# Designing a minibinder for a DUF6455 protein

The target is a DUF6455 domain-containing protein from Paracoccaceae.

Target sequence: MTCHPPKPLGDATTHYWLVQDMARAAGVDLAAEVESGNLTTENWSNMVQRCRGCAWERDGGCSRWMAAQETDDPIDVPSLCENVETFAKLRMPAAE

Starting binder: MKKLTKRERKKKRIKAFIKLAWKLFSEEIAEILETGESSEEQEKKFEEIIKEFKEIVKRILKL

A model of the two together, with the target as the first chain:
Amino acid sequence: MTCHPPKPLGDATTHYWLVQDMARAAGVDLAAEVESGNLTTENWSNMVQRCRGCAWERDGGCSRWMAAQETDDPIDVPSLCENVETFAKLRMPAAE
Amino acid sequence: MKKLTKRERKKKRIKAFIKLAWKLFSEEIAEILETGESSEEQEKKFEEIIKEFKEIVKRILKL
């Protein structure tokens, strides 16, 4: 039948900041994670590229969800986020 | 462990953000060469990407 059509990627600027906004919601400081060695700049850029392909945000879903949050306390990243597994890993404390 | 001032820690954070932004936008610039577009269209895309990068850096400097 048909091969999959390519889907347009989201704007790099928009998703650069969406990843930062989600990190704050999750209580993750991405710059600090890079400094501590838990994250590389390449890993961070991959997070942005995954976010650009996110179907949830294609209709503004991630942005609306994030705007609806009324607390400054860290929250669990929704499974709809393409980076949910990465944020879960970064939130885990290092092995003792 | 070194004792970093608040200002020094902020500089490190800003550098990390700028390094990421540059990695992303330099890759977009390189991808322009892979299009079949005219050089005029490629130049317009380059100018747009540079404008976006400038805006990101301005916001990063305010962090």

All structures and binding outcomes described here are computed rather than measured.

## 1. K12→R/F17→V/L20→E

What does K12→R/F17→V/L20→E do to the starting binder, our first incumbent? It is predicted to destabilize the complex greatly, leaving no reliable pose. Originally, binder F17 and L20 both lie against target Y16 and W44, while binder K12 only grazes target E35. Shrinking one hydrophobic side chain and charging its neighbor probably spoils the aromatic patch's packing, though the effects cannot be separated.

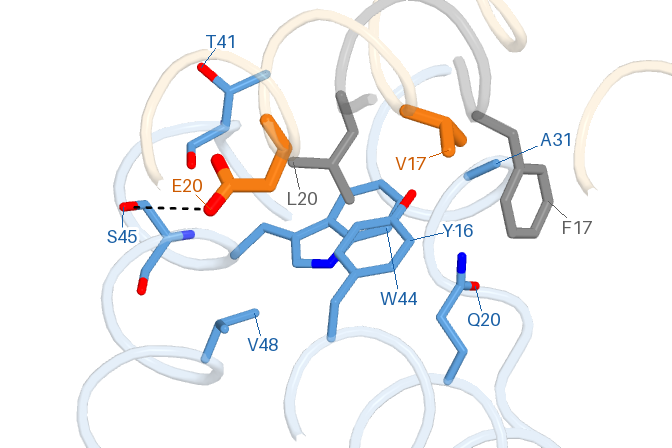
Binder L20→E and F17→V, with old side chains gray, new ones orange, and target residues including Y16 and W44 blue. Here and below, any dashes link polar atoms that lie close in one sampled model; the text goes by what most predictions agree on, which may be fewer bonds.

## 2. A21→E/I60→F

How does A21→E/I60→F fare? This design is far less likely to bind, by the model, and cannot be placed with confidence. In the incumbent, binder A21 meets target Y16 and binder I60 meets target W17. A charge or a bulky ring may fit poorly against these aromatics.

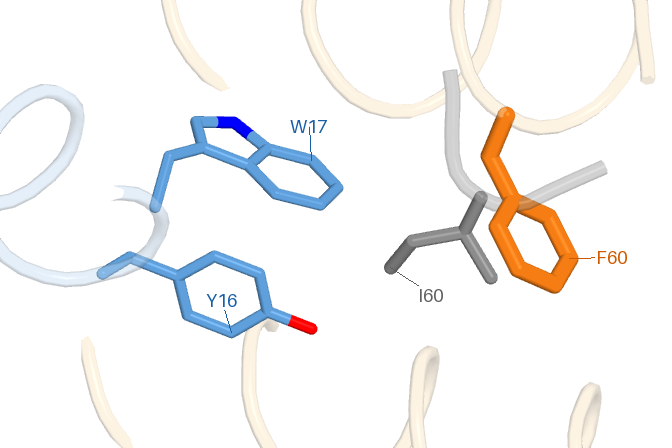
Binder I60→F laid onto the earlier design's pose, beside target Y16 and W17.

## 3. F17→W/L20→F

What comes of the larger side chains in F17→W/L20→F? They are expected to reduce affinity. Binder residue 17 keeps its backbone hydrogen bond to target Y16 but loses target Q20, and binder residue 20 trades target T41 for V48. Binder K23 also leaves target S45, suggesting that the added bulk disturbs how the helix sits.

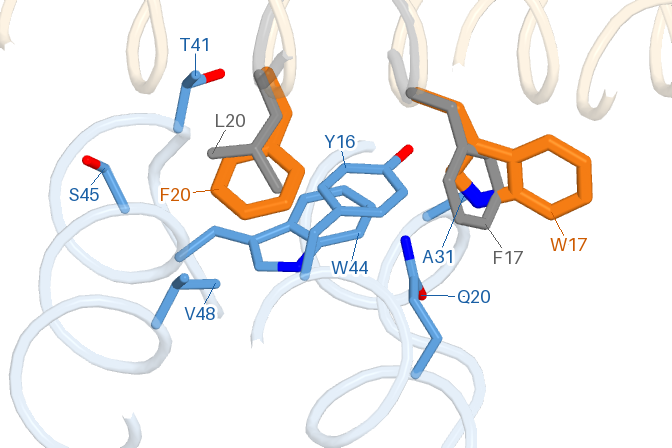
Binder L20→F and F17→W among target Y16, Q20, T41, W44 and V48.

## 4. F17→L

Does removing the ring with F17→L matter? Predicted affinity is about the same, so the incumbent stays. Leucine gives up target A31 but retains Q20, W44 and the backbone hydrogen bond to Y16, while binder K23 picks up target T41. A sizable aliphatic side chain seems sufficient here.

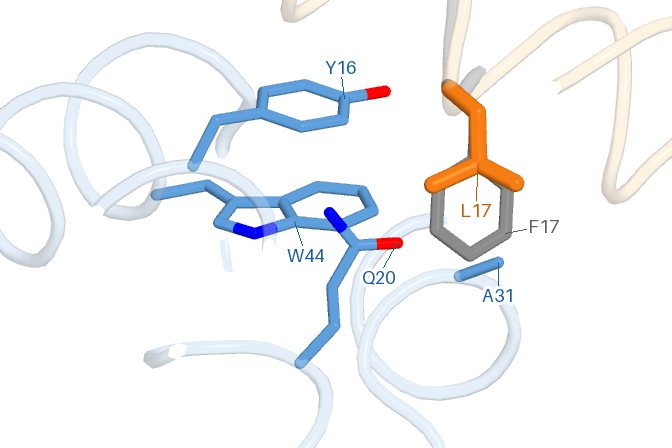
Binder F17→L with target Y16, Q20, A31 and W44.

## 5. S26→T

What follows from S26→T, in the binder's first helix? The modelled complex is about equally stable, and the substitution is dropped. Neither serine nor threonine makes lasting contact with the target. Binder I60 gains target Y16, without evident benefit.

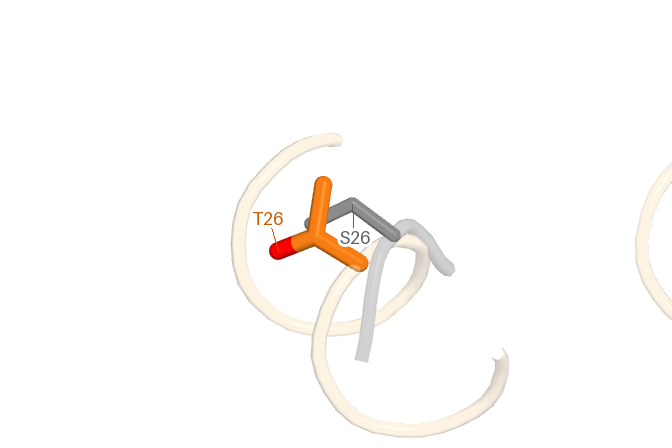
Binder S26→T, with no target residue near enough to draw.

## 6. L24→Y/E52→D

How does the complex respond to L24→Y/E52→D? The pair is predicted to destabilize it severely, and no dependable pose emerges. The incumbent's L24 rests against target S45, V48 and Q49, and its E52 hydrogen-bonds to target T13 near the like-charged D11. Tyrosine may crowd its site, or the shorter aspartate may miss that bond.

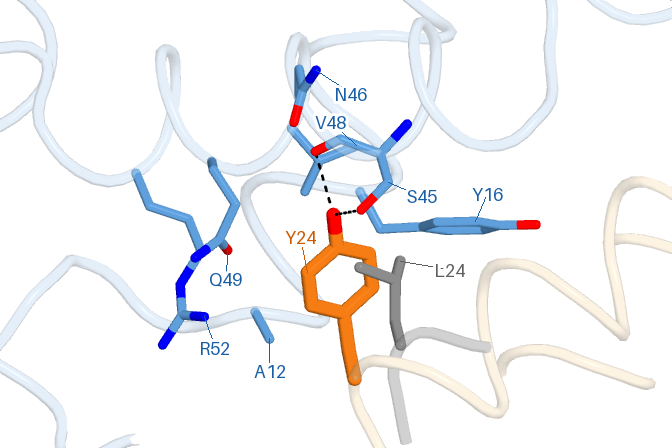
Binder L24→Y amid target residues including S45, V48 and Q49.

## 7. R13→H/L20→E

What about R13→H/L20→E? The design is less likely to bind, by the model. Binder H13 still touches target A31 but lacks arginine's salt bridge to target D29. Binder E20 hydrogen-bonds to target S45 and stays against W44, yet loses leucine's contacts with target Y16 and T41. Elsewhere, binder E52 loses its bond to target T13, while binder I60 gains target Y16. The new contacts apparently do not repay the losses.

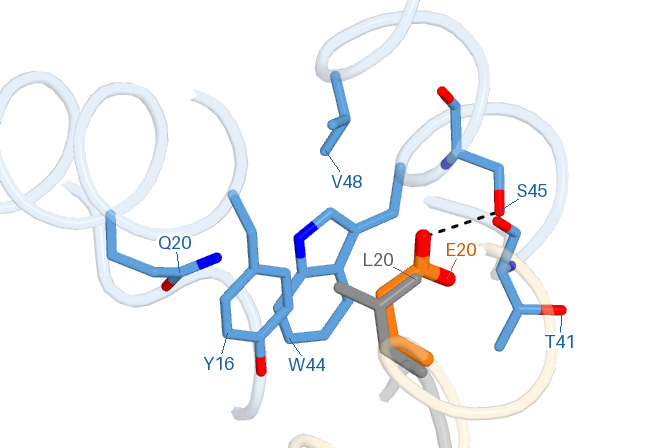
Binder L20→E with target Y16, T41, W44 and S45.

## 8. R13→Q/E28→D

Where does R13→Q/E28→D lead? It is expected to reduce affinity. Binder D28 preserves the salt bridge to target R52, whereas binder Q13 keeps target A31 but loses the bridge to D29. That loss is the likelier cause, although neither substitution is tested alone.

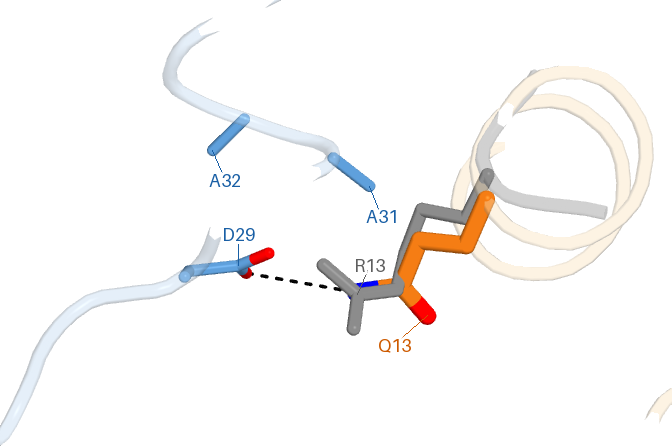
Binder R13→Q beside target D29, A31 and A32.

## 9. E28→K

What happens when E28→K reverses a charge? Expected affinity hardly moves, and the incumbent remains. The salt bridge to target R52 disappears and binder F25 leaves target A12, while binder K23 gains target T41. This bridge appears dispensable, as ion pairs exposed to water often are.

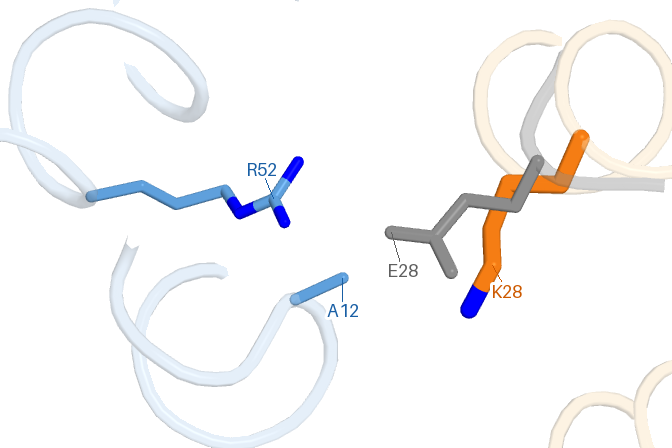
Binder E28→K with target A12 and R52.

## 10. E43→I/F46→V/I56→V

What does E43→I/F46→V/I56→V do in the binder's second helix? It is predicted to stabilize the complex, and this design becomes the incumbent. Binder positions 43 and 46 have no persistent target contact before or after. Binder V56 keeps target T13 and Y16 and adds W17, while binder I60 gains target Y16. Valine may let the helix settle closer, but the credit belongs to the substitutions together.

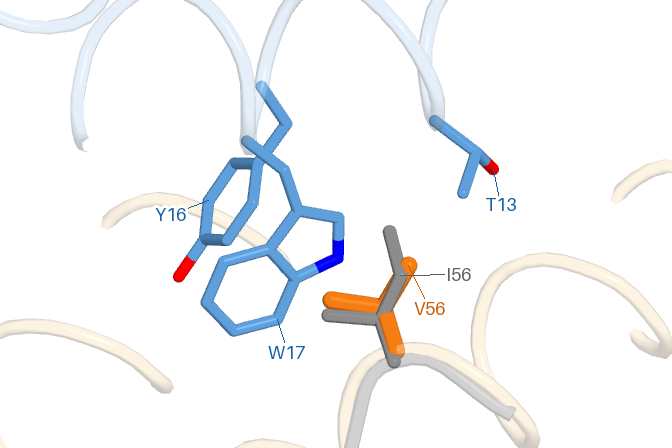
Binder I56→V with target T13, Y16 and W17.

## 11. L4→Y/K12→L

How does L4→Y/K12→L compare with the new incumbent? It is about as likely to bind, by the model, and is set aside. Binder loop residue 4 loses its faint contact with target E35, which binder residue 12 still only brushes. Binder L24 loses target Q49. Both substituted positions seem peripheral.

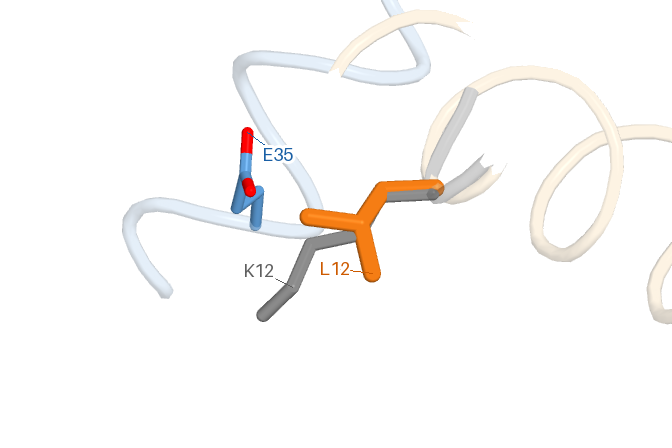
Binder K12→L near target E35.

## 12. L20→F/E28→W

What if L20→F/E28→W introduces aromatic rings? This is expected to reduce affinity sharply, with no trustworthy pose. It replaces the leucine lying against target Y16, T41, W44 and S45, and the glutamate paired with target R52. Since design 9 tolerates losing that bridge, excess bulk at either position is the more plausible problem.

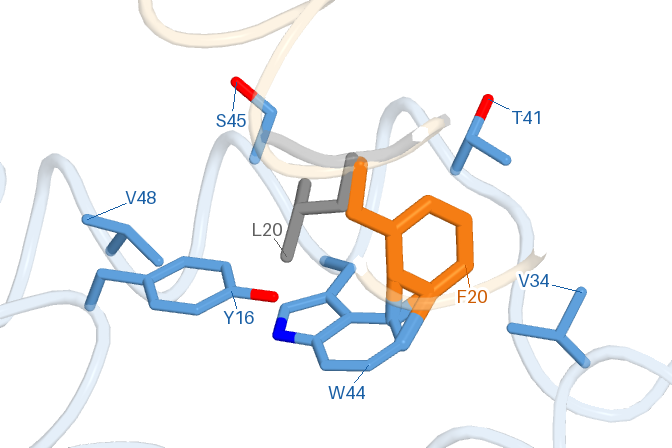
Binder L20→F among target Y16, T41, W44 and S45.

## 13. F17→G/E27→L

What is the effect of F17→G/E27→L? It is predicted to destabilize the complex greatly, leaving the binder's placement uncertain. Binder E27 only skims target S45, but binder F17 engages target Y16, Q20, A31 and W44. Glycine removes that side chain and tends to weaken helices, making it the main suspect.

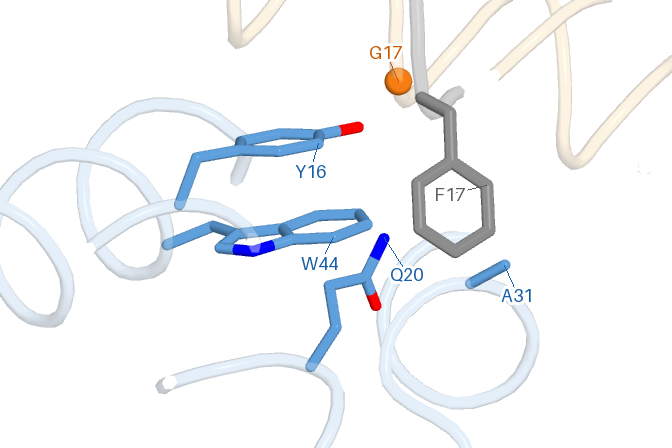
Binder F17→G with target Y16, Q20, A31 and W44.

## 14. K12→V/I60→F

How does K12→V/I60→F turn out? The model finds it much less likely to bind and offers no convincing pose. Binder K12 scarcely reaches target E35, whereas binder I60 sits against target Y16 and W17. Together with design 2, this suggests phenylalanine fits position 60 poorly, though it is never tried alone.

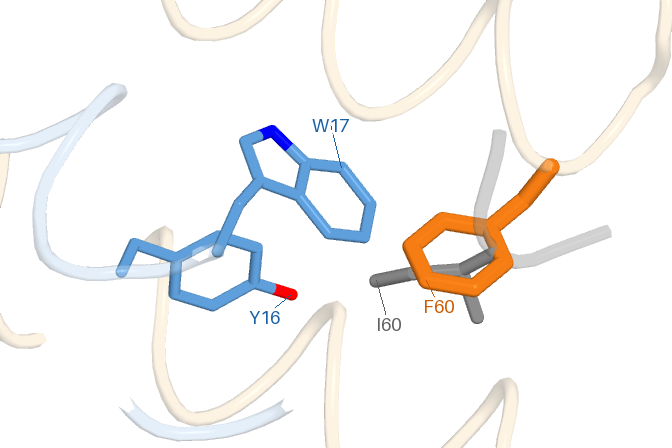
Binder I60→F beside target Y16 and W17.

## 15. L20→V/K23→I

What do the branched side chains of L20→V/K23→I bring? They are expected to enhance affinity, and both enter the incumbent. Binder V20 retains leucine's contacts with target Y16, T41, W44 and S45. Binder I23 keeps target S45 and exchanges E42 for T41. Compact hydrophobic residues may fit this target helix more snugly, though their separate contributions are unknown.

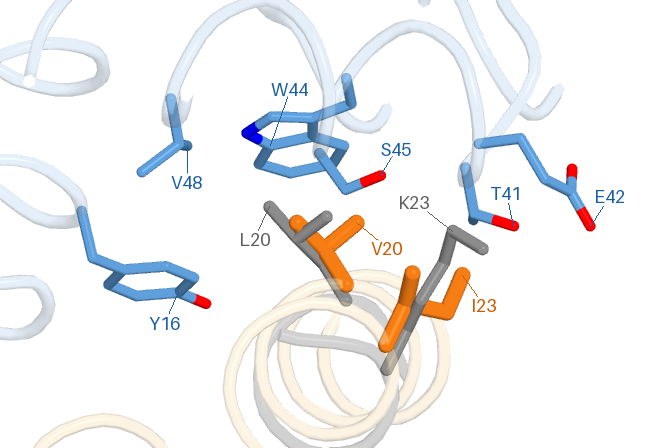
Binder L20→V and K23→I with target Y16, T41, E42, W44 and S45.

## 16. R13→V/I23→T/F25→V

Where does R13→V/I23→T/F25→V take the design? It is predicted to destabilize the complex substantially. Binder residue 13 loses its salt bridge to target D29, residue 23 loses target T41, and residue 25 no longer holds the target. Binder L24 shifts from target A12 to S45, and binder E27 gains a hydrogen bond to target Q49, apparently too little compensation.

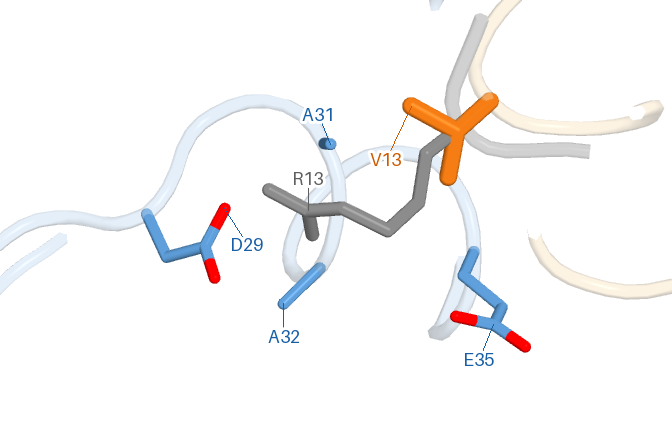
Binder R13→V near target D29, A31, A32 and E35.

## 17. L63→Q

Does L63→Q, at the binder's C-terminus, make a difference? The design is more likely to bind, by the model, and becomes the incumbent. Neither residue contacts the target consistently, so the contacts do not explain the gain.

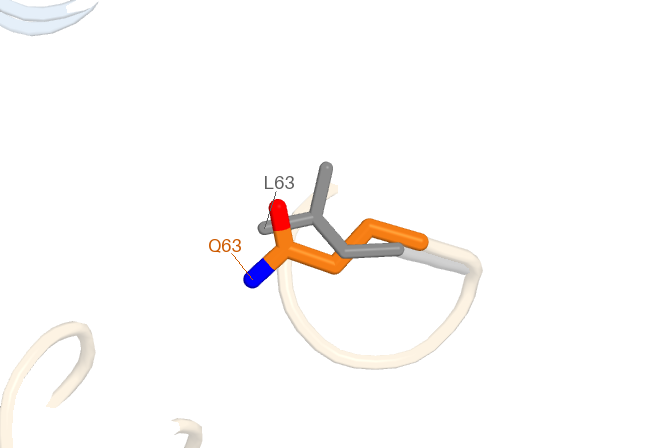
Binder L63→Q, with no target residue close enough to show.

## 18. F17→M/E40→S

What results from F17→M/E40→S? Predicted affinity is essentially unchanged, and the incumbent stands. Binder M17 keeps target W44 and the backbone hydrogen bond to Y16, trading target Q20 and A31 for W17. Binder position 40 has no steady contact either way. Like leucine, methionine seems to supply enough hydrophobic surface.

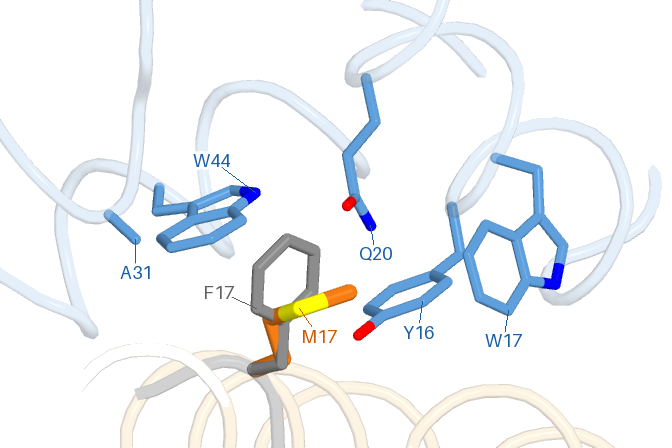
Binder F17→M with target Y16, W17, Q20, A31 and W44.

## What this target wants

The best design overall is design 17, which carries L20→V/K23→I/E43→I/F46→V/I56→V/L63→Q. By the model, it is far more likely to bind than the starting binder, and its interface is predicted with confidence.

Final sequence: MKKLTKRERKKKRIKAFIKVAWILFSEEIAEILETGESSEEQIKKVEEIIKEFKEVVKRILKQ

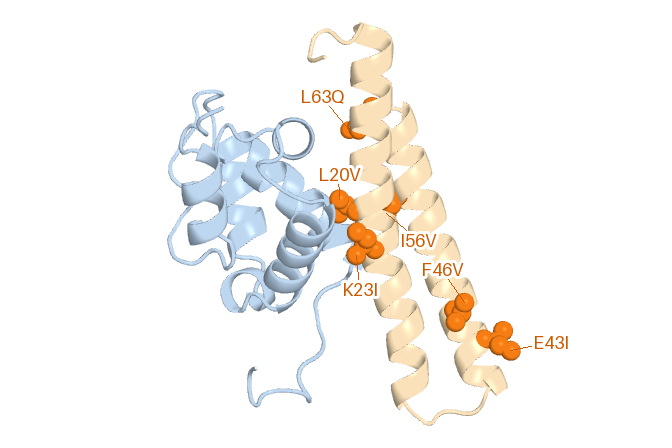
The final complex, with the target pale blue, the binder pale orange, and side chains that differ from the start as orange spheres.

The predictions favor a closely fitted hydrophobic face against target Y16, W17 and W44. On the binder's first helix, that means phenylalanine, leucine or methionine at 17, valine at 20 together with isoleucine at 23, and retention of A21, L24 and F25. On its second helix, they favor the aliphatic V56 and I60.

Around this face, the favored designs keep binder R13 paired with target D29 and binder E52 hydrogen-bonded to target T13. The bridge from binder E28 to target R52 appears optional.

The predictions disfavor designs with glutamate at binder position 20 or 21, glycine or valine at 17, or aromatic rings at 20, 24 or 60. These warnings all come from combined substitutions, but together they suggest that this surface rewards fit more than size.